Our target is an HMA domain-containing protein from a Pseudomonadota bacterium, and the sequence we use may be just one domain of it. The site is a loop and the helix that follows it, and the binder is a nanobody.

Here is the target: MRAVVIAISGMNNAAVARSVRSALELIRGVQDVEVRPQSAEAHVRFDPELVDDWQLCRAVQAVGCRGELRT

And here is the starting nanobody: EVQLVESGGGLVQPGGSLRLSCAASGRLSSTGVMGWYRQAPGKGRELVAGIFLDDGSTGYADSVKGRFTISRDNAKNTLYLQMNSLRPEDTAVYYCAFLDSPGAPKLERNYKYWGQGTLVTVSS

Backbone model:
């Protein structure tokens, strides 16, 4: 398992935050998602054989937000 | 069976442009990823760009962002890589690859199908 933090722009209310969480949870290989609206972040644990940052960021963008992997 | 054939490589001066093509034959999964990898002399293969076949979303290596554009023509089953502002460090054999099952696009071993490669040389 690997864990990353994604900085999320455009996550302005609870409904959007729930949509972000749901979109990430639907990705095959994502185990845990914690969305932290107050710091504009999602904390994601995933199987690196199945998922990488391109798929995570794609899911965030599909909700109408912008995601950027924190190093 | 999926077969991939690259074309469009060649010699170009720094700052120049090339467009690579990858003709795919056979049945491509609608949930797959097509990607361009490159291998410079003495180095391993690295993913340059990828496109998700289900929604057409794209990804790029940081080293090529803003200079390279991946696209595809669904009717012709063809993947393209438009390479602009080419640099000597872009010199490599470029491979088209297809990931036909769930898997991380950046993990080379997830790709089952590979083309033969097309050489791009950028030299002053």
């Amino acid at each position: 398992m690997r864990a990353v933090v994604i900085a999320i722009s455009g996550m302005n209310n609870a409904a959007v935050a729930r949509s972000v969480r749901s979109a990430l949870e639907l990705i095959r290989g994502v185990q845990d998602v914690e969305v932290r609206p107050q710091s504009a972040e999602a904390h994601v644990r995933f199987d690196p054989e199945l998922v990488d940052d391109w798929q995570l960021c794609r899911a965030v963008q599909a909700v109408g937000c912008r995601g950027e992997l924190r190093t | 069976e999926v077969q991939l054939v690259e074309s469009g490589g060649g010699l170009v001066q720094p700052g120049g442009s090339l467009r690579l093509s990858c003709a795919a034959s056979g049945r491509l999964s609608s949930t797959g990823v097509m990607g361009w990898y490159r291998q410079a002399p003495g180095k391993g293969r690295e993913l340059v760009a990828g496109i998700f076949l289900d929604d057409g979303s794209t990804g790029y290596a940081d080293s090529v962002k803003g200079r390279f554009t991946i696209s595809r023509d669904n009717a012709k089953n063809t993947l393209y890589l438009q390479m602009n502002s080419l640099r000597p460090e872009d010199t490599a054999v470029y491979y088209c690859a297809f990931l036909d099952s769930p898997g991380a696009p950046k993990l080379e071993r997830n790709y089952k199908y590979w083309g033969q490669g097309t050489l791009v040389t950028v030299s002053s």

Nothing here has been tested at the bench: the structures and all changes in binding are a model's predictions. Residues are numbered sequentially along each chain, with no antibody numbering scheme.

At the start, the nanobody's CDR2 faces the helix, where its D54 and D55 form salt bridges with target R58. Framework residue L47 rests against target W54, and CDR3 runs along the target from E49 to Q55. Each mutant is compared with the parent sequence, meaning the best design so far.

We begin with F52M in CDR2, plus P105T and N110R in CDR3. Predicted affinity falls. In the parent, binder F52 lies against target W54, Q55 and R58, binder P105 touches target D52 and Q55, and binder N110 hydrogen-bonds to the backbone of target E49. The mutant cannot be placed reliably, and we cannot single out one mutation.

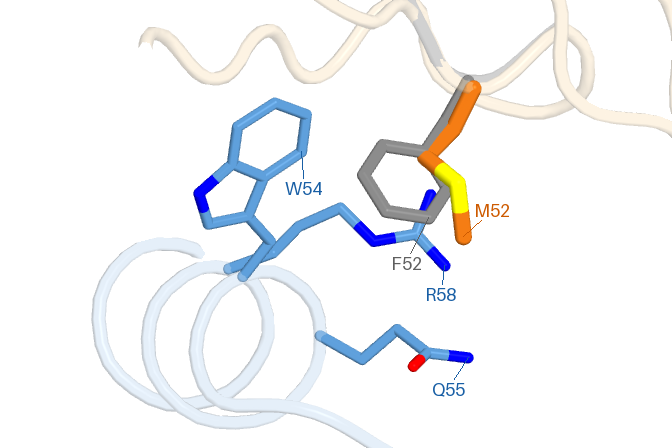
F52M overlaid on the parent's pose, with the old side chain gray, the new one orange, and target W54, Q55 and R58 blue. Dashes in these pictures mark polar contacts in a single prediction; the text goes by what most predictions agree on, which may be fewer bonds.

Next comes G59A in CDR2, which is predicted to be beneficial. Glycine only grazes target W54, whereas alanine sets a methyl group against it, plausibly covering more of the large, mostly nonpolar indole ring. G59A joins the parent sequence.

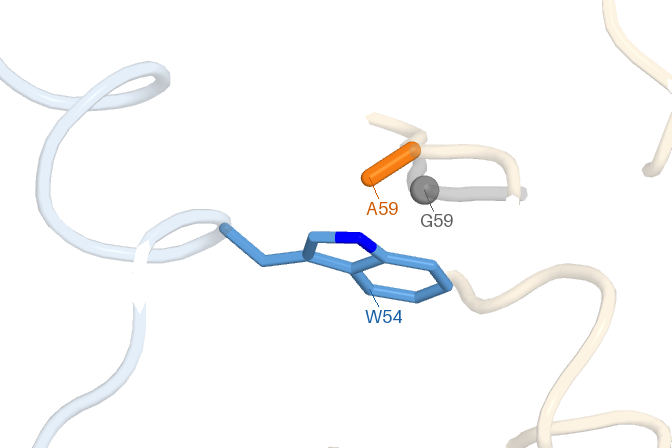
G59A beside target W54.

With A104N in CDR3, the modelled interaction gets much weaker. The alanine's backbone hydrogen-bonds to the backbones of target E49 and L50, and the residue nestles against target V51 and D52. No dependable pose emerges for asparagine, but a larger, polar group may fit poorly where two main chains come so close.

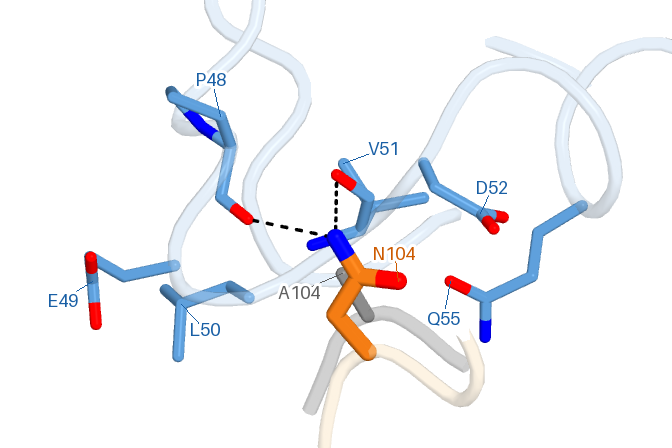
A104N with target P48 through D52 and Q55.

Now take G50Y and F52L in CDR2, with P102T in CDR3. Predicted affinity decreases sharply. Binder G50 originally just reaches target W54, so tyrosine could crowd that spot. We also remove the aromatic ring of binder F52 from the helix and the proline that touches target R28. The new arrangement is uncertain, and any of these could matter.

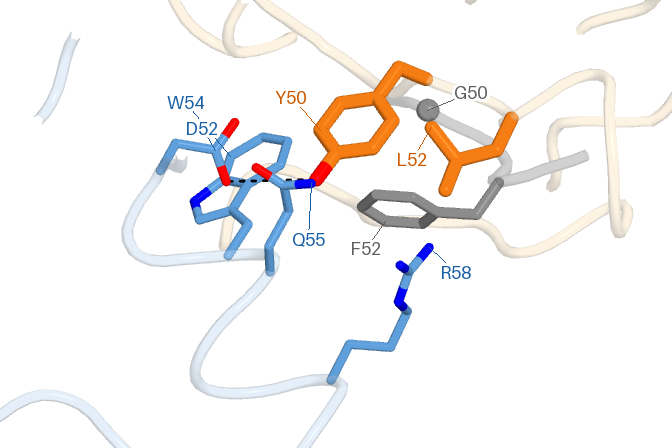
F52L and G50Y with target D52, W54, Q55 and R58.

Pairing G50V with K106R in CDR3 is predicted to be deleterious. Valine gains contact with target W54, and arginine keeps the lysine's contacts. However, binder F52 loses target W54, while binder A104 loses its backbone bond to target E49 and its contact with target D52. A local gain seems to come with a disturbed fit elsewhere.

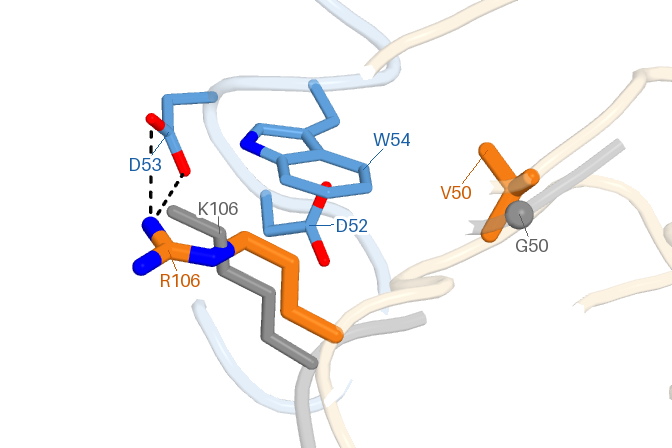
K106R and G50V near target D52, D53 and W54.

When we combine S57D in CDR2 with A104L, predicted affinity falls steeply. The serine sits against target R58, so an acid might seem a natural partner, yet the mutant has no trustworthy pose. Leucine may be too bulky beside the target loop, though the aspartate could contribute too.

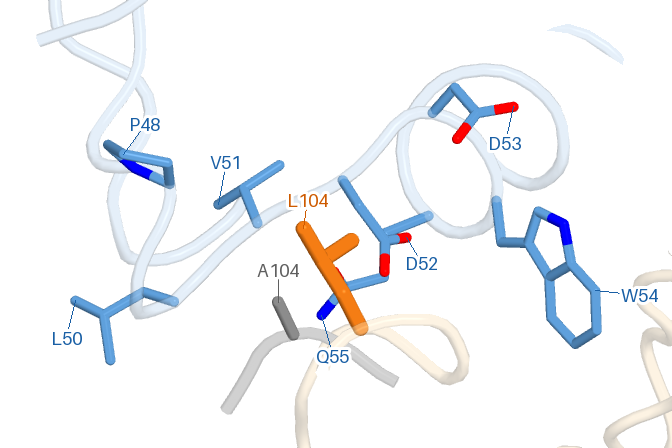
A104L superimposed on the parent's pose, with target P48 and L50 through Q55.

A104R together with L107F makes the modelled interaction far weaker. Both sit in CDR3 along the target loop, where the original leucine leans on target E49. The new contacts are unclear, but a long, charged arginine could disrupt the alanine's backbone pairing.

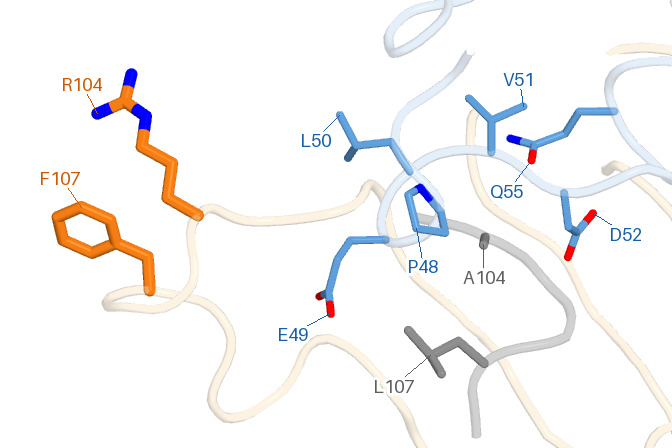
A104R and L107F on the parent's pose, with target P48 through D52 and Q55.

What about S57E alone? It is predicted to be strongly deleterious. Glutamate replaces the serine next to target R58, and no reliable complex results. Binder D54 and D55 already pair with that arginine, so another acid may mostly add repulsion within CDR2.

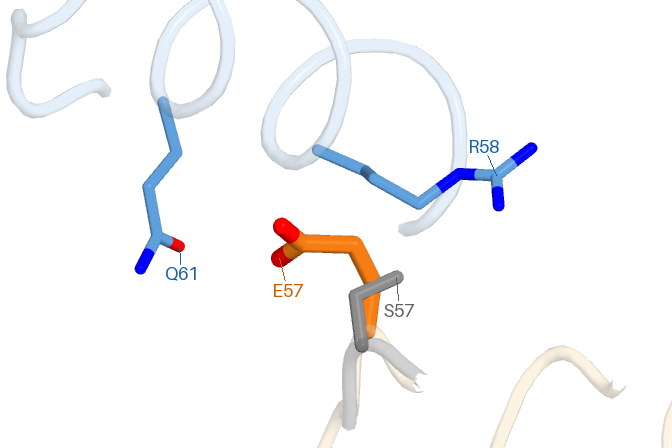
S57E overlaid on the parent's pose, near target R58 and Q61.

With K106R by itself, predicted affinity decreases. Either residue makes a backbone hydrogen bond to target D52, touches target D52 and W54, and forms a salt bridge with target D53. The contacts do not explain the preference for lysine, but keeping the charge is evidently not enough.

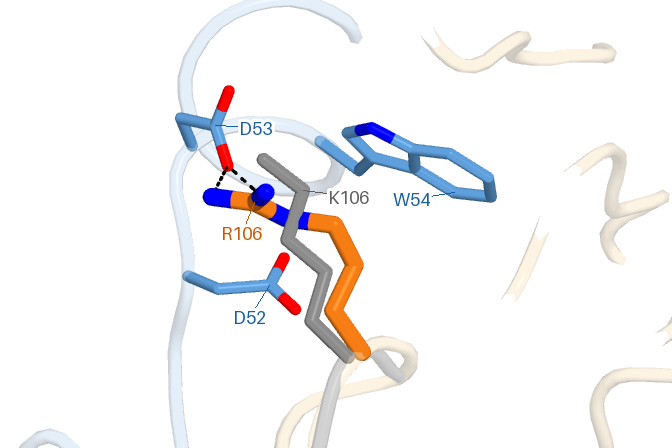
K106R with target D52, D53 and W54.

Now for A104G: predicted affinity drops a long way, and the binding geometry becomes uncertain. Glycine cannot be too large. Instead, it removes the methyl group beside target V51 and D52, and it may loosen the backbone that pairs with the target loop.

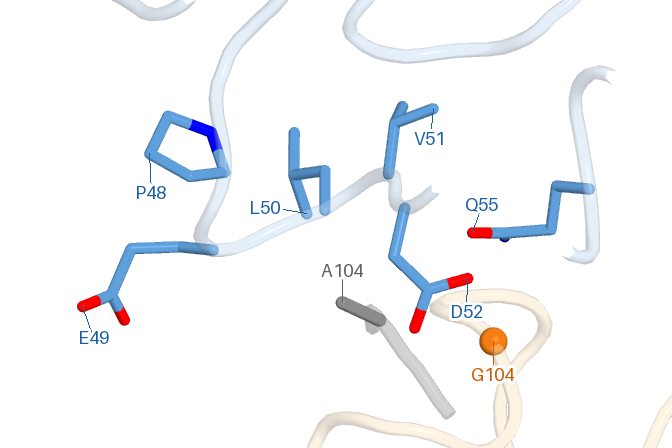
A104G placed on the parent's pose, with target P48 through D52 and Q55.

The next mutant carries S57W and P105V, and the modelled interaction gets stronger. Where serine touches only target R58, tryptophan spreads across target W54, C57 and R58 and hydrogen-bonds to target Q61. Valine keeps the proline's contact with target Q55, adds target W54, and trades packing against target D52 for a backbone hydrogen bond, perhaps because it has the amide hydrogen that proline lacks.

Elsewhere, binder G103 gains a backbone bond to target Q55, while binder F52 loses target W54 and binder N110 loses its bond to target E49. We cannot divide the credit between the mutations, and both go into the parent sequence.

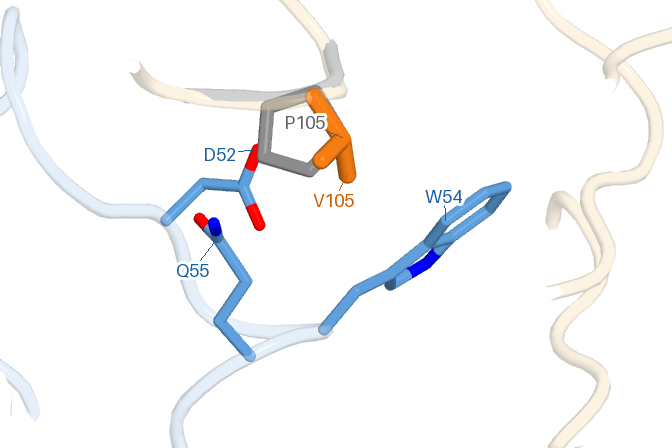
P105V among target D52, W54 and Q55.

On that background, F52L with V105N is predicted to be highly deleterious. The phenylalanine ring against target Q55 and R58 is gone, and a polar amide replaces the valine against target W54 and Q55. Poorer nonpolar packing is a reasonable guess, although there is no credible pose to inspect.

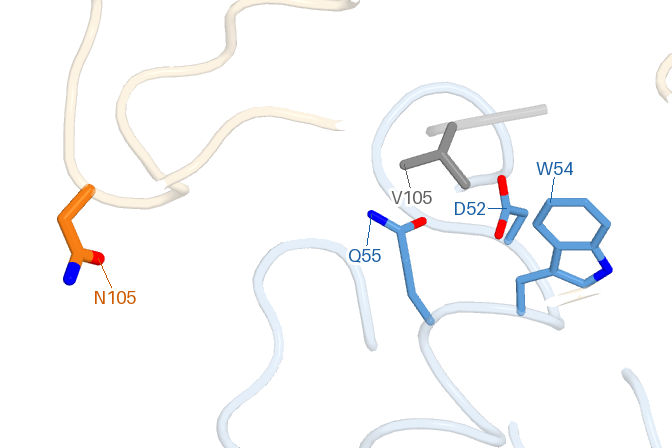
V105N superimposed on the parent's pose, with target D52, W54 and Q55.

Then we have A59G, along with L99K and D100E in CDR3. Predicted affinity rises. The restored glycine gives up most of the contact with target W54, and binder positions 99 and 100 have no lasting target contact before or after. Binder W57 does gain packing against target Q61, but the contacts explain little, and the effect may be indirect, through loop shape. All three mutations are carried forward.

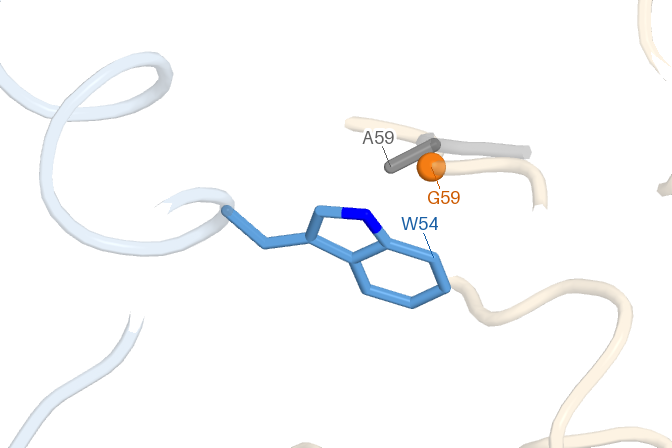
A59G beside target W54.

W57Y is predicted to be about neutral. Tyrosine still covers target C57, R58 and Q61, though it lacks the contact with target W54 and the hydrogen bond to target Q61. This suggests that an aromatic face on the helix matters more than that particular bond. The parent sequence keeps tryptophan.

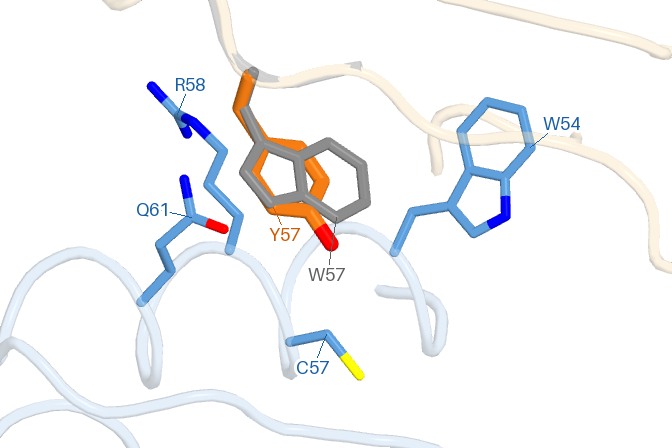
W57Y with target W54, C57, R58 and Q61.

With G50L and G103I, the modelled interaction gets weaker. Leucine reaches target W54, and isoleucine touches target L50 but gives up the glycine's backbone bond to target Q55. Binder P102 and V105 now bond to that glutamine, while binder F52 loses touch with it. Binder A104 gains packing against target L50 but loses target V51 and its backbone bond to target E49. The added bulk appears to shift CDR3 into a less favorable fit.

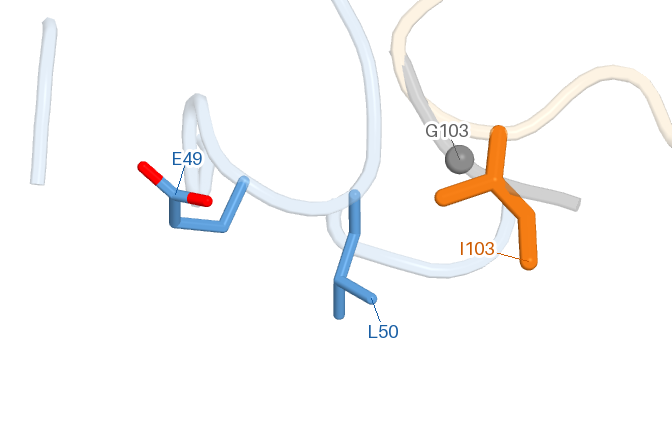
G103I near target E49 and L50.

Put F52H together with R109L in CDR3, and predicted affinity decreases greatly. Histidine offers a smaller, more polar ring where phenylalanine meets target Q55 and R58, and leucine cannot make the arginine's salt bridge to target E49. Either could be responsible, and the mutant's placement is unresolved.

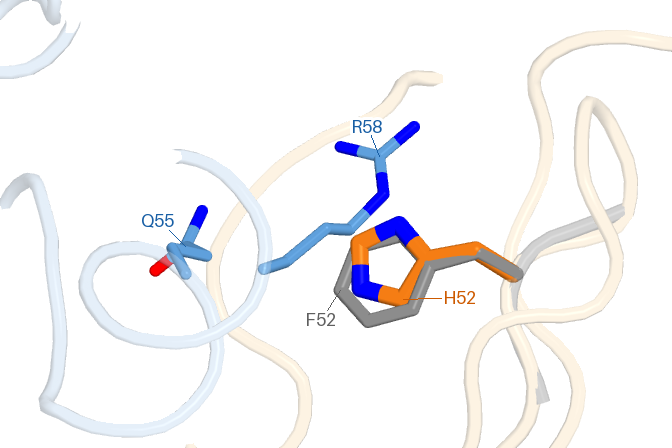
F52H overlaid on the parent's pose, with target Q55 and R58.

D55Y in CDR2 is predicted to be severely deleterious. The aspartate forms a salt bridge with target R58, whereas tyrosine hardly reaches it. Losing that charge pair is the likely cost.

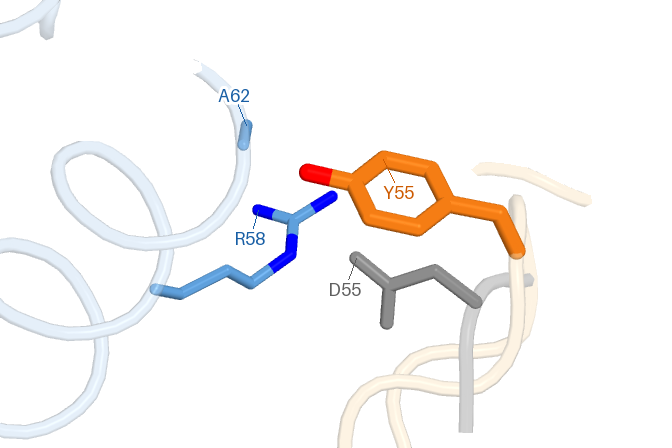
D55Y with target R58 and A62.

With A104V, predicted affinity falls. Valine touches target E49, L50, V51 and D52, but the alanine's backbone hydrogen bonds disappear. Binder F52 and G103 also lose target Q55, and binder L107 loses target E49. The branched side chain probably holds the two main chains apart.

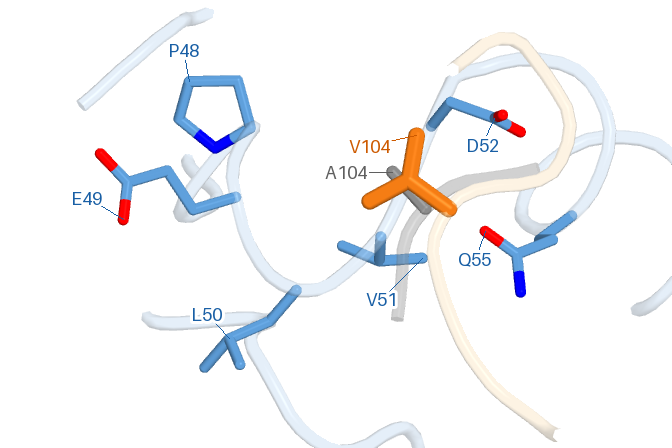
A104V alongside target P48 through D52 and Q55.

The best design overall therefore carries S57W, L99K, D100E and P105V, with position 59 back at glycine. Its predicted binding is far better than that of the starting nanobody.

Here is its sequence: EVQLVESGGGLVQPGGSLRLSCAASGRLSSTGVMGWYRQAPGKGRELVAGIFLDDGWTGYADSVKGRFTISRDNAKNTLYLQMNSLRPEDTAVYYCAFKESPGAVKLERNYKYWGQGTLVTVSS

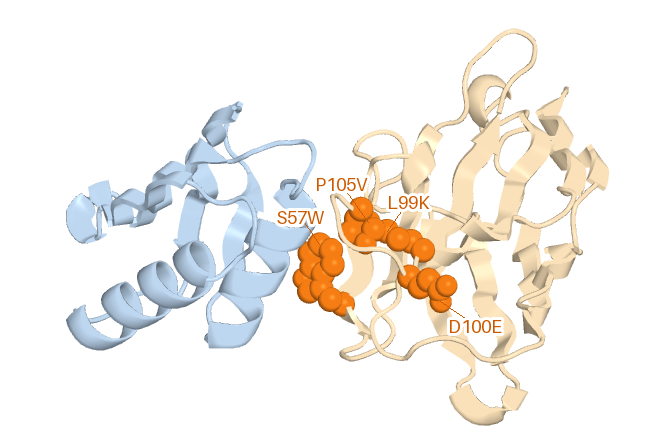
The final complex, with the target pale blue, the binder pale orange, and side chains that differ from the start as orange spheres.

So what does this target want? Along its loop, the predictions favor close backbone pairing, with alanine at binder position 104, where both glycine and the larger residues tried fare worse. They favor lysine at binder 106 opposite target D53, and the best design also sets its V105 against target W54 and Q55 and keeps its L107 and R109 at target E49.

On the helix, the predictions favor tryptophan or tyrosine at binder 57 and aspartate at binder 55. The binder's F52 and D54 remain beside target R58, and its L47 against target W54. They argue against another acid at binder 57 and, less certainly because these mutations never appear alone, against replacing binder F52 or enlarging binder G50 and G103. Above all, they favor extra packing that leaves the backbone pairing and the salt bridges intact.